The starting design was a 126-residue nanobody directed at holo-ACP synthase from Archangiaceae. All structures and outcomes here were computed by structure prediction, not measured, and may not reflect real binding.

Target sequence: MRLVGHGIDIVEVGRIRDLLATSREDFEPAWFTSVEQEAARQHPDPAAFYARRHAAKEAVLKALGTGLTQDIAPIDVEIQAQESGAPVVVLSGGALAVAKQLGIRRWLLSISDTEHLAIASALALQDDS

Starting nanobody sequence: QVQLQESGGGLVMTGGSLRLSCAVSGRKIALFNSAWFRQAPGKEREFVSGMLFYNKETYSADSVKDRFTISRDKTKNTVYLQMNSLKPEDTAVYYCAAGLSIKPESVPKPEGYAYWGQGTQVTVSS

A model of the two together, with the target as the first chain:
């Protein structure tokens, strides 16, 4: 496996909480899929949940090397959880198209947080061939 | 496919006014931060004015703060730049830009915007 991209991002939970309180109608659908929104409703602190997802999406987009340019939107990157709790990256739309063009076969995603901050690190990997 | 197309540029006398338009297609402008940048010959592209999508907070470079106003019309999916009290120093190609960052510090930086128009020329004569 060969590393072809790396991204890291940090997000203030309080910023996400403020956006949800004042601008949910615009912010939530711009950044989060219906799957992620449903999962957030099940979480005791939706702002913290969304902060982790936001940081993860930013980290993945940075690892693609394009950010939010071209036809790539944050909702093209969905963060799911395995039974183990490990985060999984699921790409669609423009993000998937770029990942395919780059030969990306695997993602490694790590998320950490405090009461105030969420941090995510994403690695994009391809085969050595 | 998100596309931005500027219009409204042209020749104007010192002290005059112009209104630039940026028609956005492919996605609704309600989902984007919007900004105007400009580039004079031989100079780097510089921030003019910007707006955050979620709270409509606006930011302007000091050189245009009291003269230029950014706005938008969601029904026309269009971003505007009202330019008043124009000076020869305002002569430049003006670019419309759009992006999704929620970090206010990204607003004045070109790296904060994913989508760019082709530009419209504004020339302010003496």
């Amino acid at each position: 496996m060969r590393l072809v991209g790396h991204g890291i991002d940090i997000v203030e939970v309080g910023r996400i909480r403020d956006l949800l309180a004042t601008s949910r109608e615009d912010f939530e659908p711009a950044w989060f899929t219906s799957v992620e929104q449903e999962a957030a409703r099940q979480h005791p602190d939706p702002a913290a949940f969304y902060a982790r997802r936001h940081a993860a999406k930013e980290a993945v987009l940075k690892a693609l090397g394009t950010g939010l340019t071209q036809d790539i939107a944050p909702i093209d990157v969905e963060i799911q959880a395995q039974e183990s709790g490990a985060p999984v990256v699921v790409l669609s739309g423009g993000a998937l198209a770029v990942a395919k063009q780059l030969g990306i076969r695997r993602w490694l995603l790590s998320i950490s947080d405090t009461e105030h901050l969420a941090i995510a690190s994403a690695l994009a990997l391809q085969d050595d061939s | 496919q998100v596309q931005l197309q500027e219009s409204g540029g042209g020749l104007v006398m010192t002290g005059g006014s112009l209104r630039l338009s940026c028609a956005v297609s492919g996605r609704k402008i309600a989902l984007f931060n919007s900004a105007w940048f400009r580039q004079a010959p031989g100079k780097e592209r510089e921030f003019v004015s910007g707006m955050l999508f979620y709270n409509k907070e606006t930011y302007s470079a000091d050189s245009v703060k009291d003269r230029f106003t950014i706005s938008r019309d969601k029904t026309k999916n269009t971003v505007y730049l009202q330019m008043n009290s124009l000076k020869p120093e305002d002569t430049a190609v003006y670019y419309c830009a759009a992006g999704l960052s929620i970090k206010p510090e990204s607003v004045p930086k070109p790296e904060g915007y994913a989508y760019w128009g082709q530009g419209t020329q504004v020339t302010v004569s003496s």

Residues are numbered sequentially along each chain, not by an antibody scheme.

CDR3 made the broadest contact. Its Leu100 lay against the target's Leu68 and Pro74, and Ile102 against Leu19 and His54, with a backbone hydrogen bond to Arg15. The binder's Lys103 formed a salt bridge with the target's Asp9 and a hydrogen bond to the Ile10 backbone, while sitting near the like-charged Lys62. Binder Pro104 rested on target Arg15, and binder Tyr115 on Thr69 and Gln70.

In CDR2, Phe53 met the target's Phe27, and Tyr54 lay along its Arg15, Leu19 and Ser23. Leu31 in CDR1 touched target Ala30, and framework Gln1 touched target Asp71.

## Candidate 1: Y54G/L100K

In CDR2, Tyr54 had packed against the target's Arg15 and Leu19 and hydrogen-bonded to Arg15 and Ser23. In CDR3, Leu100 had touched target Leu68 and Pro74. The Y54G/L100K variant showed greatly reduced predicted binding.

No reliable pose emerged. Losing an aromatic ring and putting a charge on a nonpolar patch could each have been costly, but their effects were not separated.

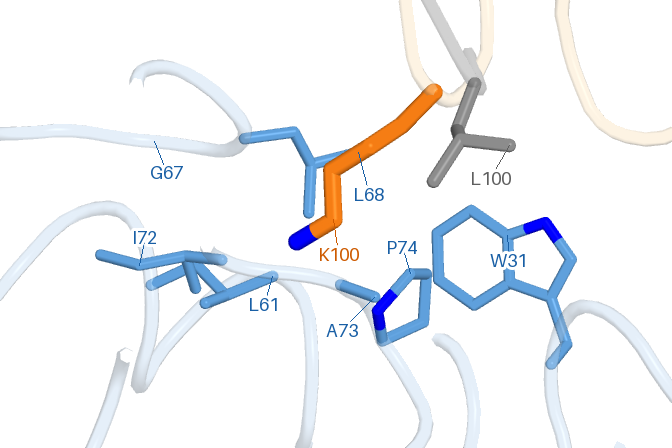
L100K, with the variant laid onto the earlier design's pose, near target Trp31, Leu68 and Pro74; the old side chain is gray, the new one orange and the target's residues blue. Each close-up shows one of several predicted models, with close polar atoms joined by dashes; only those that persist from model to model count as bonds in the text.

## Candidate 2: L31W/A114Y

Leu31 in CDR1 had rested on the target's Ala30, while Ala114 in CDR3 only grazed its Leu68 and Thr69. With L31W/A114Y, the binder was predicted to be about on par with the running best, and the pair was not kept.

The new tryptophan spread over target Asp26, Pro29 and Ala30. The tyrosine hydrogen-bonded to target Glu58 and lay against Leu61 and Pro74. Binder Leu100 lost target Leu68, however, so the larger rings may have traded one fit for another.

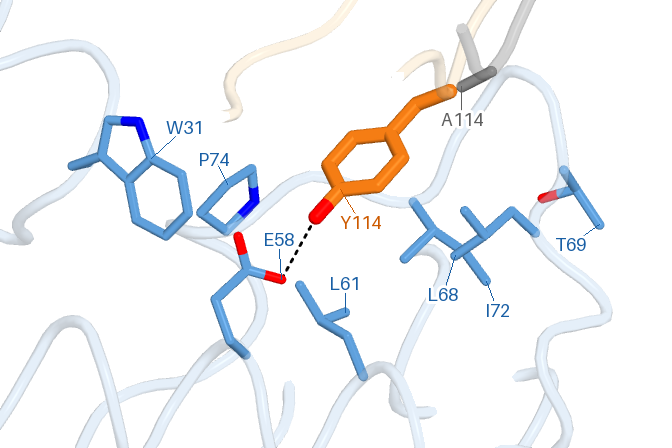
A114Y beside target Glu58, Leu61, Leu68 and Pro74.

## Candidate 3: F53R

Phe53 in CDR2 had packed against the target's Phe27. Introducing F53R was expected to lower binding sharply.

The complex could not be placed with confidence. A flexible, charged arginine was probably a poor substitute for a ring against this hydrophobic surface.

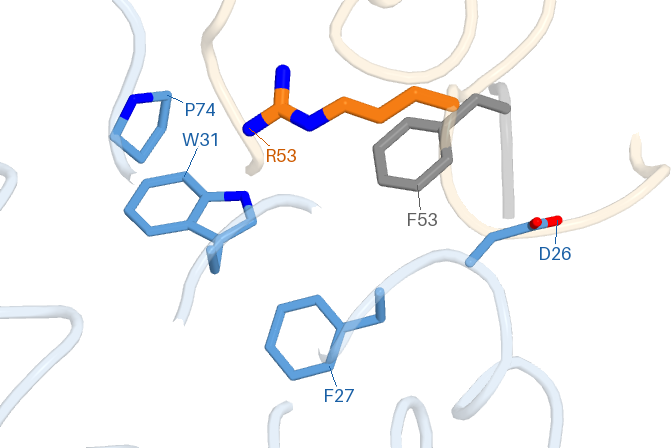
F53R near target Asp26, Phe27 and Trp31.

## Candidate 4: F53D/Y115D

Two binder rings became aspartate: Phe53, which had met target Phe27, and Tyr115 in CDR3, which had covered target Thr69 and Gln70. F53D/Y115D was predicted to be highly detrimental to binding.

There was no dependable pose to inspect. Short carboxylates offer little packing surface and are costly to bury, which may have mattered at either site.

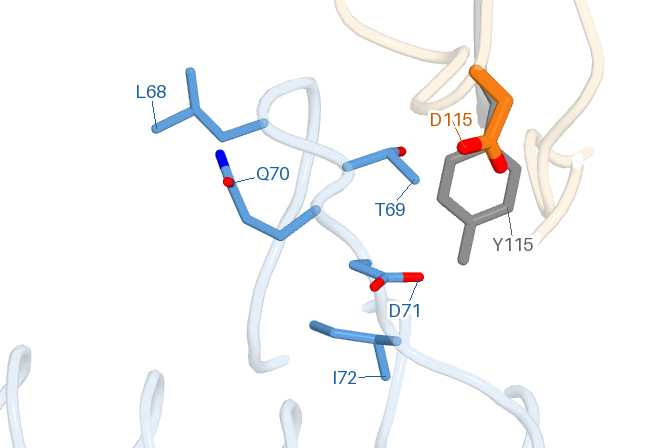
Y115D beside target Thr69, Gln70 and Asp71.

## Candidate 5: N33M

Asn33 in CDR1 had made no steady contact with the target. When N33M was modeled, the complex was strongly stabilized, and this became the running best.

Met33 made no steady contact either, but the pose shifted. The binder's Ala30 now met target Asp26, and its Phe32 met Asp26 and Phe27, while Ile102 gave up its backbone hydrogen bond to target Arg15. The effect was presumably indirect, with the longer side chain changing how CDR1 was presented.

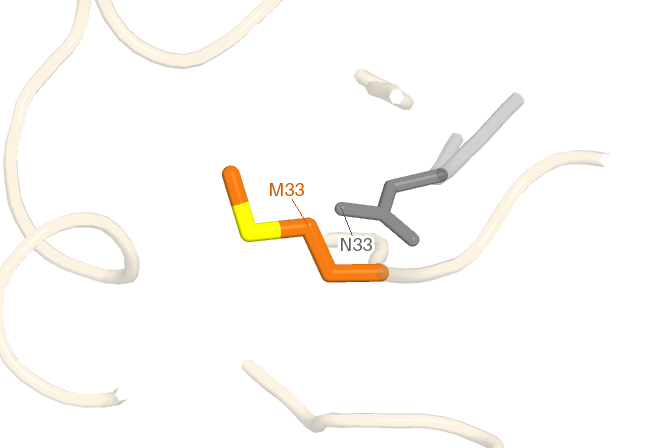
N33M, with no target residue close enough to be drawn.

## Candidate 6: Y54Q/L100F

In the shifted pose, binder Tyr54 had hydrogen-bonded to target Arg15 and packed on Arg15, Asp18 and Leu19. Binder Leu100 had made a backbone hydrogen bond to target Trp31. The Y54Q/L100F variant showed reduced binding in the prediction.

Gln54 retained only target Leu19. Phe100 kept the backbone bond and packed on target Trp31, Ala73 and Pro74. Binder Ile102 regained its bond to Arg15, but Lys103 left target His54. The lost tyrosine contacts may have outweighed the additions, though neither replacement was tested alone.

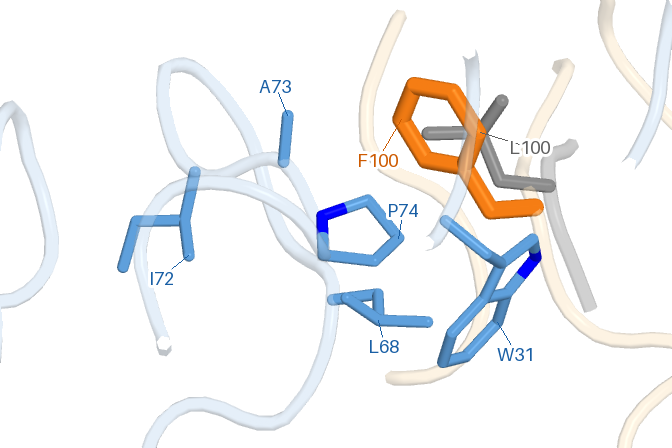
L100F among target Trp31, Ala73 and Pro74.

## Candidate 7: L52G/S101A

Leu52 in CDR2 had only brushed the target's Arg15, and Ser101 in CDR3 its Trp31 and Leu68. With L52G/S101A, the binder was predicted to be far looser than the running best.

No convincing pose was found. Such light contacts do not explain the loss; one possibility is that Leu52 supported the binder's own loops.

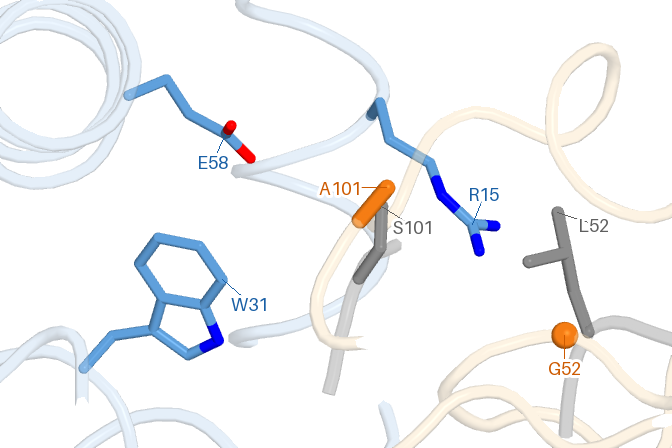
L52G and S101A near target Arg15, Trp31 and Glu58.

## Candidate 8: P104T

Pro104 in CDR3 had rested against the target's Arg15. Introducing P104T was expected to lower binding.

Thr104 hydrogen-bonded to that arginine, and binder Ile102 gained a backbone bond to it as well as contact with target Phe27. The added bonds did not compensate, perhaps because proline had both supplied packing and restrained the loop.

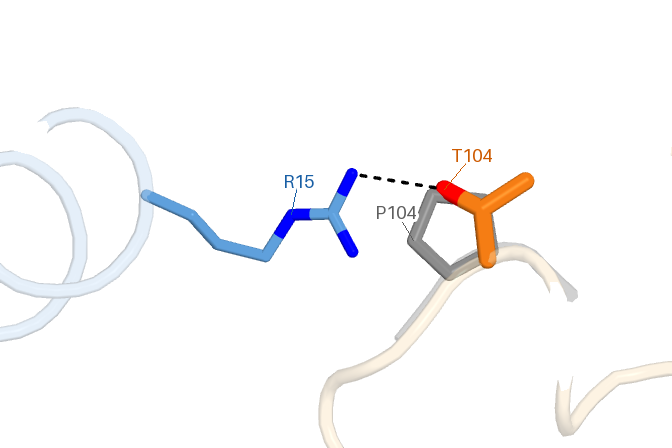
P104T next to target Arg15.

## Candidate 9: A30P/L31F

In CDR1, Ala30 had touched the target's Asp26, while Leu31 by now had no steady target contact. A30P/L31F was predicted to be beneficial for binding and was added to the running best.

Pro30 still met Asp26, and Phe31 made no steady contact, so the contacts left the gain unexplained. Proline may have stiffened the loop, or phenylalanine may have improved its internal packing.

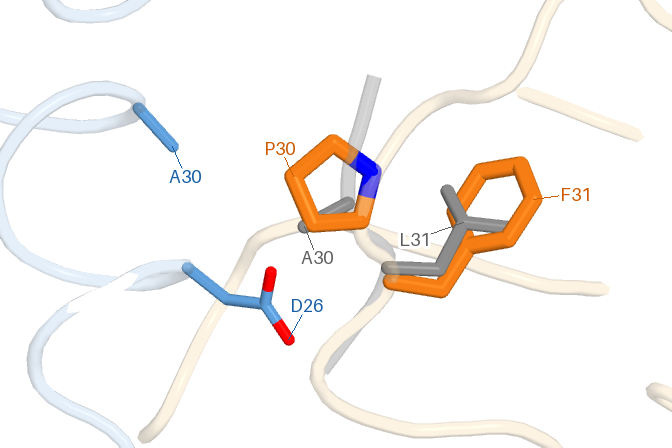
A30P and L31F near target Asp26 and Ala30.

## Candidate 10: L100F/I102S

In CDR3, Leu100 had touched the target's Pro74 and bonded through its backbone to Trp31. Ile102 had nestled among target Arg15, Leu19, Phe27 and His54. When L100F/I102S was modeled, the complex was severely destabilized.

The pose became uncertain. Phe100 had been compatible with a defined pose in candidate 6, which casts suspicion on the small, polar serine in a largely hydrophobic pocket without proving it responsible.

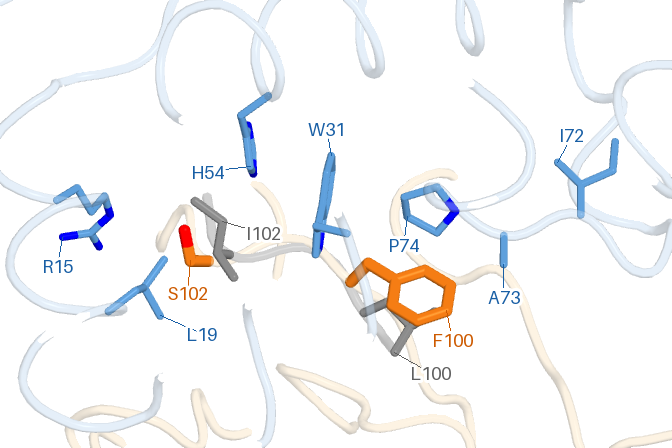
L100F and I102S with target Arg15, Leu19, Trp31, His54 and Pro74.

## Candidate 11: S101G/P108V

Ser101 had skimmed the target's Trp31 and Leu68, and Pro108, further along CDR3, had no steady target contact. The S101G/P108V variant showed improved predicted binding and became the running best.

Gly101 only grazed Trp31, and Val108 made no steady contact. Binder Lys103 gained packing on target Val11, while Ile102 lost it on target Arg15. Both replacements relax backbone restrictions, so either could have let CDR3 seat itself better.

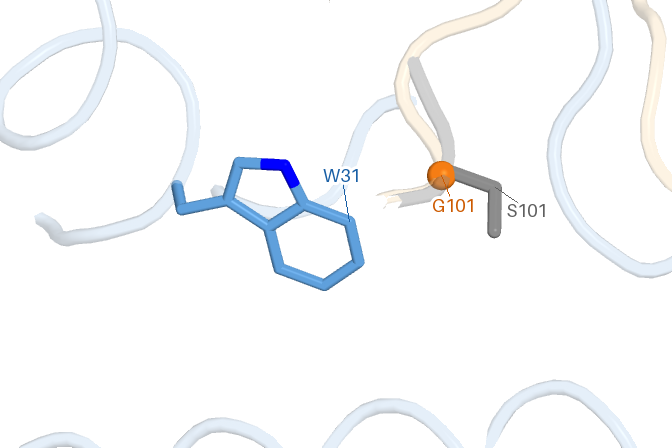
S101G beside target Trp31.

## Candidate 12: L52R/Y115G

Binder Leu52 had lightly touched target Arg15, and binder Tyr115 had packed on target Gln70. With L52R/Y115G, the binder was predicted to be much looser than the running best.

Arg52 brought a positive charge close to target Arg15, and Gly115 scarcely reached Gln70. Binder Tyr54 lost both its hydrogen bond and its packing with Arg15, and Lys103 left target Val11, although Ile102 regained Arg15. Charge repulsion and the missing ring were both plausible causes.

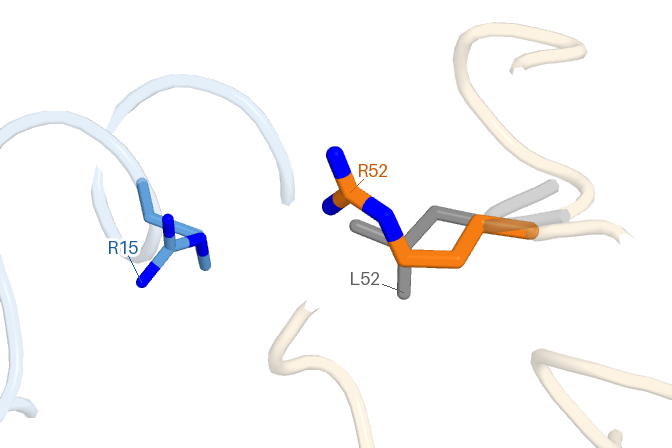
L52R next to target Arg15.

## Candidate 13: Y54K

Binder Tyr54 had hydrogen-bonded to target Arg15 while lying across Arg15, Asp18 and Leu19. Introducing Y54K was expected to weaken binding.

Lys54 packed on target Asp18, Leu19 and Thr22 but did not engage Arg15, which instead formed a salt bridge with binder Glu57. Binder Ala114 also lost a backbone hydrogen bond to target Gln70. A neutral ring with a hydroxyl apparently suited the arginine better than another cation did.

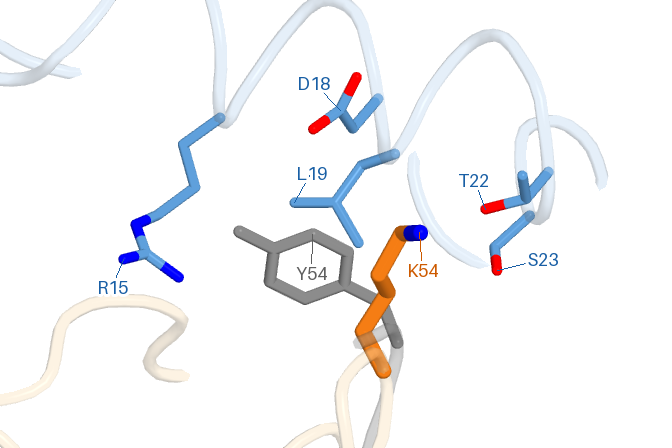
Y54K along target Arg15, Asp18, Leu19 and Thr22.

## Candidate 14: M33Q/K109R

Neither Met33 in CDR1 nor Lys109 in CDR3 had steadily touched the target. M33Q/K109R was predicted to be roughly neutral for binding, and the running best was retained.

The new residues likewise made no steady contact. Arginine preserved the charge at 109, and glutamine is close to methionine in length, hinting that size mattered more than hydrophobicity at 33.

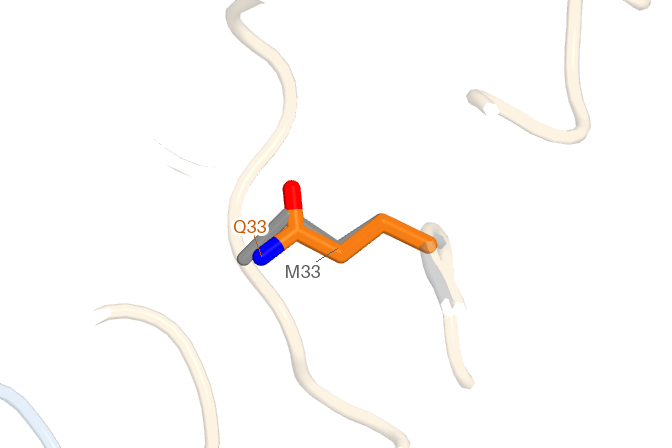
M33Q, with no target residue within drawing distance.

## Candidate 15: I102G/Y115Q

In CDR3, Ile102 had filled the space between the target's Leu19, Phe27 and His54, and Tyr115 had leaned on its Gln70. When I102G/Y115Q was modeled, the complex was greatly destabilized.

No trustworthy pose remained. Glycine would have left the pocket empty, and glutamine lacks tyrosine's flat face, so both may have contributed.

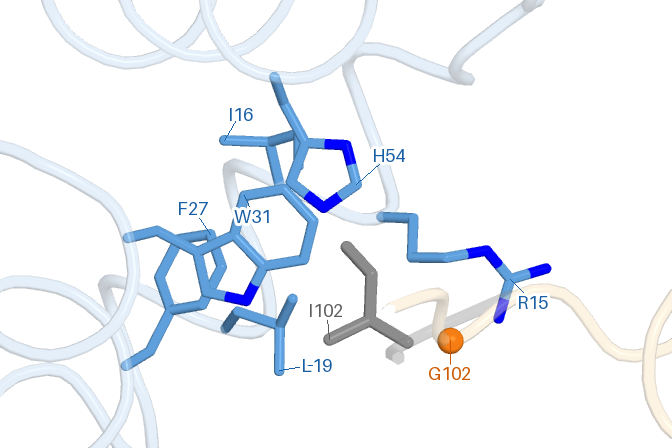
I102G amid target Leu19, Phe27 and His54.

## Candidate 16: Y54R

This replacement removed the binder's Tyr54, with its hydrogen bond to target Arg15 and its packing on Arg15, Asp18 and Leu19. The Y54R variant showed reduced predicted binding.

Arg54 packed on target Asp18 and Leu19 and made a salt bridge with Asp18, but sat near the like-charged Arg15. Binder Glu57 paired with Arg15 and Leu100 gained packing on target Trp31, while Ala114 lost its bond to target Gln70. As with lysine, new salt bridging seemed unable to replace tyrosine's hold on Arg15.

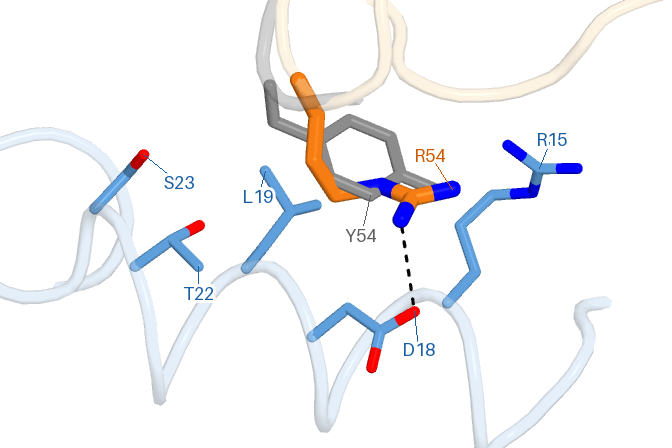
Y54R beside target Arg15, Asp18 and Leu19.

## Candidate 17: L100W/G101I

In CDR3, Leu100 had touched target Pro74 and made a backbone hydrogen bond to target Trp31, which Gly101 only brushed. With L100W/G101I, the binder was predicted to be far looser than the running best.

Trp100 packed on target Trp31, Leu68, Ala73 and Pro74 but lacked the backbone bond, and Ile101 made no steady contact. Binder Ala114 lost its bond to target Gln70. The added bulk at one or both positions may have distorted the loop.

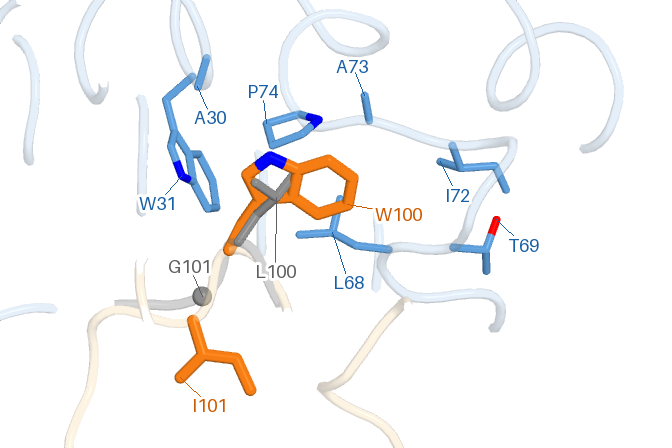
L100W and G101I near target Trp31, Leu68, Ala73 and Pro74.

## Candidate 18: I102Y/Y115V

Binder Ile102 had sat against target Leu19, Phe27 and His54, and binder Tyr115 against target Gln70. Introducing I102Y/Y115V was expected to lower binding substantially.

Tyr102 kept those partners, added target Arg15 and Ile16, and hydrogen-bonded to His54. Val115 still touched Gln70, which gained a backbone bond from binder Val2. However, binder Leu100 moved from target Pro74 to Leu68, and Lys103 drew away from target Val11 and Lys62. The larger ring may have displaced CDR3, though the smaller residue at 115 could also have hurt.

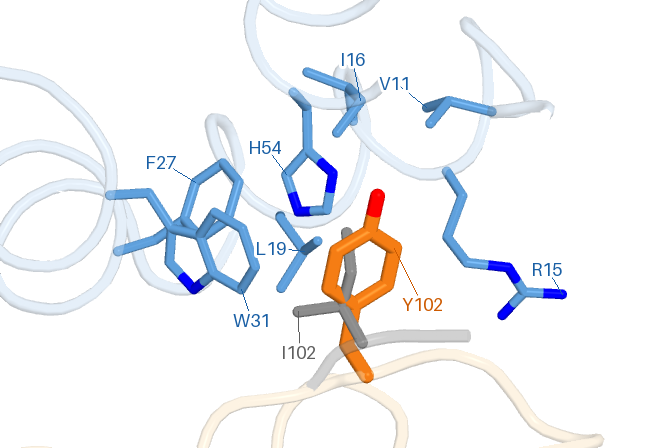
I102Y among target Arg15, Ile16, Leu19, Phe27 and His54.

## The final design

The best design overall was candidate 11, which carried A30P/L31F/N33M/S101G/P108V. It had a confidently modeled interface and was predicted to bind far better than the start.

Final nanobody sequence: QVQLQESGGGLVMTGGSLRLSCAVSGRKIPFFMSAWFRQAPGKEREFVSGMLFYNKETYSADSVKDRFTISRDKTKNTVYLQMNSLKPEDTAVYYCAAGLGIKPESVVKPEGYAYWGQGTQVTVSS

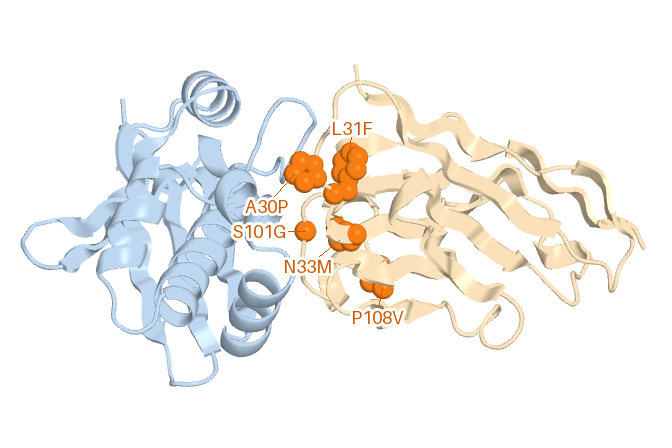
The whole final complex, with the target pale blue, the binder pale orange and the side chains that differ from the start as orange spheres.

## What the target wants

The predictions favored keeping tyrosine at binder position 54, where it covered target Arg15, Asp18 and Leu19, and proline at 104, also against Arg15. They favored a medium-sized hydrophobic residue at both 100 and 102: leucine against target Pro74 with its backbone bonded to Trp31, and isoleucine among Leu19, Phe27 and His54. Binder Tyr115 and Ala114 held the target's Thr69–Gln70 loop. Every variant altering 100, 102 or 115 fared worse, though always with another replacement alongside.

Binder Lys103 bridged to target Asp9 and contacted Ile10 and Val11, but it was never replaced, so its importance is inferred from the structure alone. The same holds for binder Phe32, which lay on target Asp26, Phe27 and Ala30.

The predicted gains came from residues with little direct contact, probably through loop shape: a longer side chain at 33, Pro30 with Phe31, and Gly101 with Val108. The predictions argued against positive charge at 52 or 54 near target Arg15, against charge at 53 in the starting pose, and against either emptying or enlarging the central CDR3 side chains. Extra contacts alone were a poor guide to predicted binding.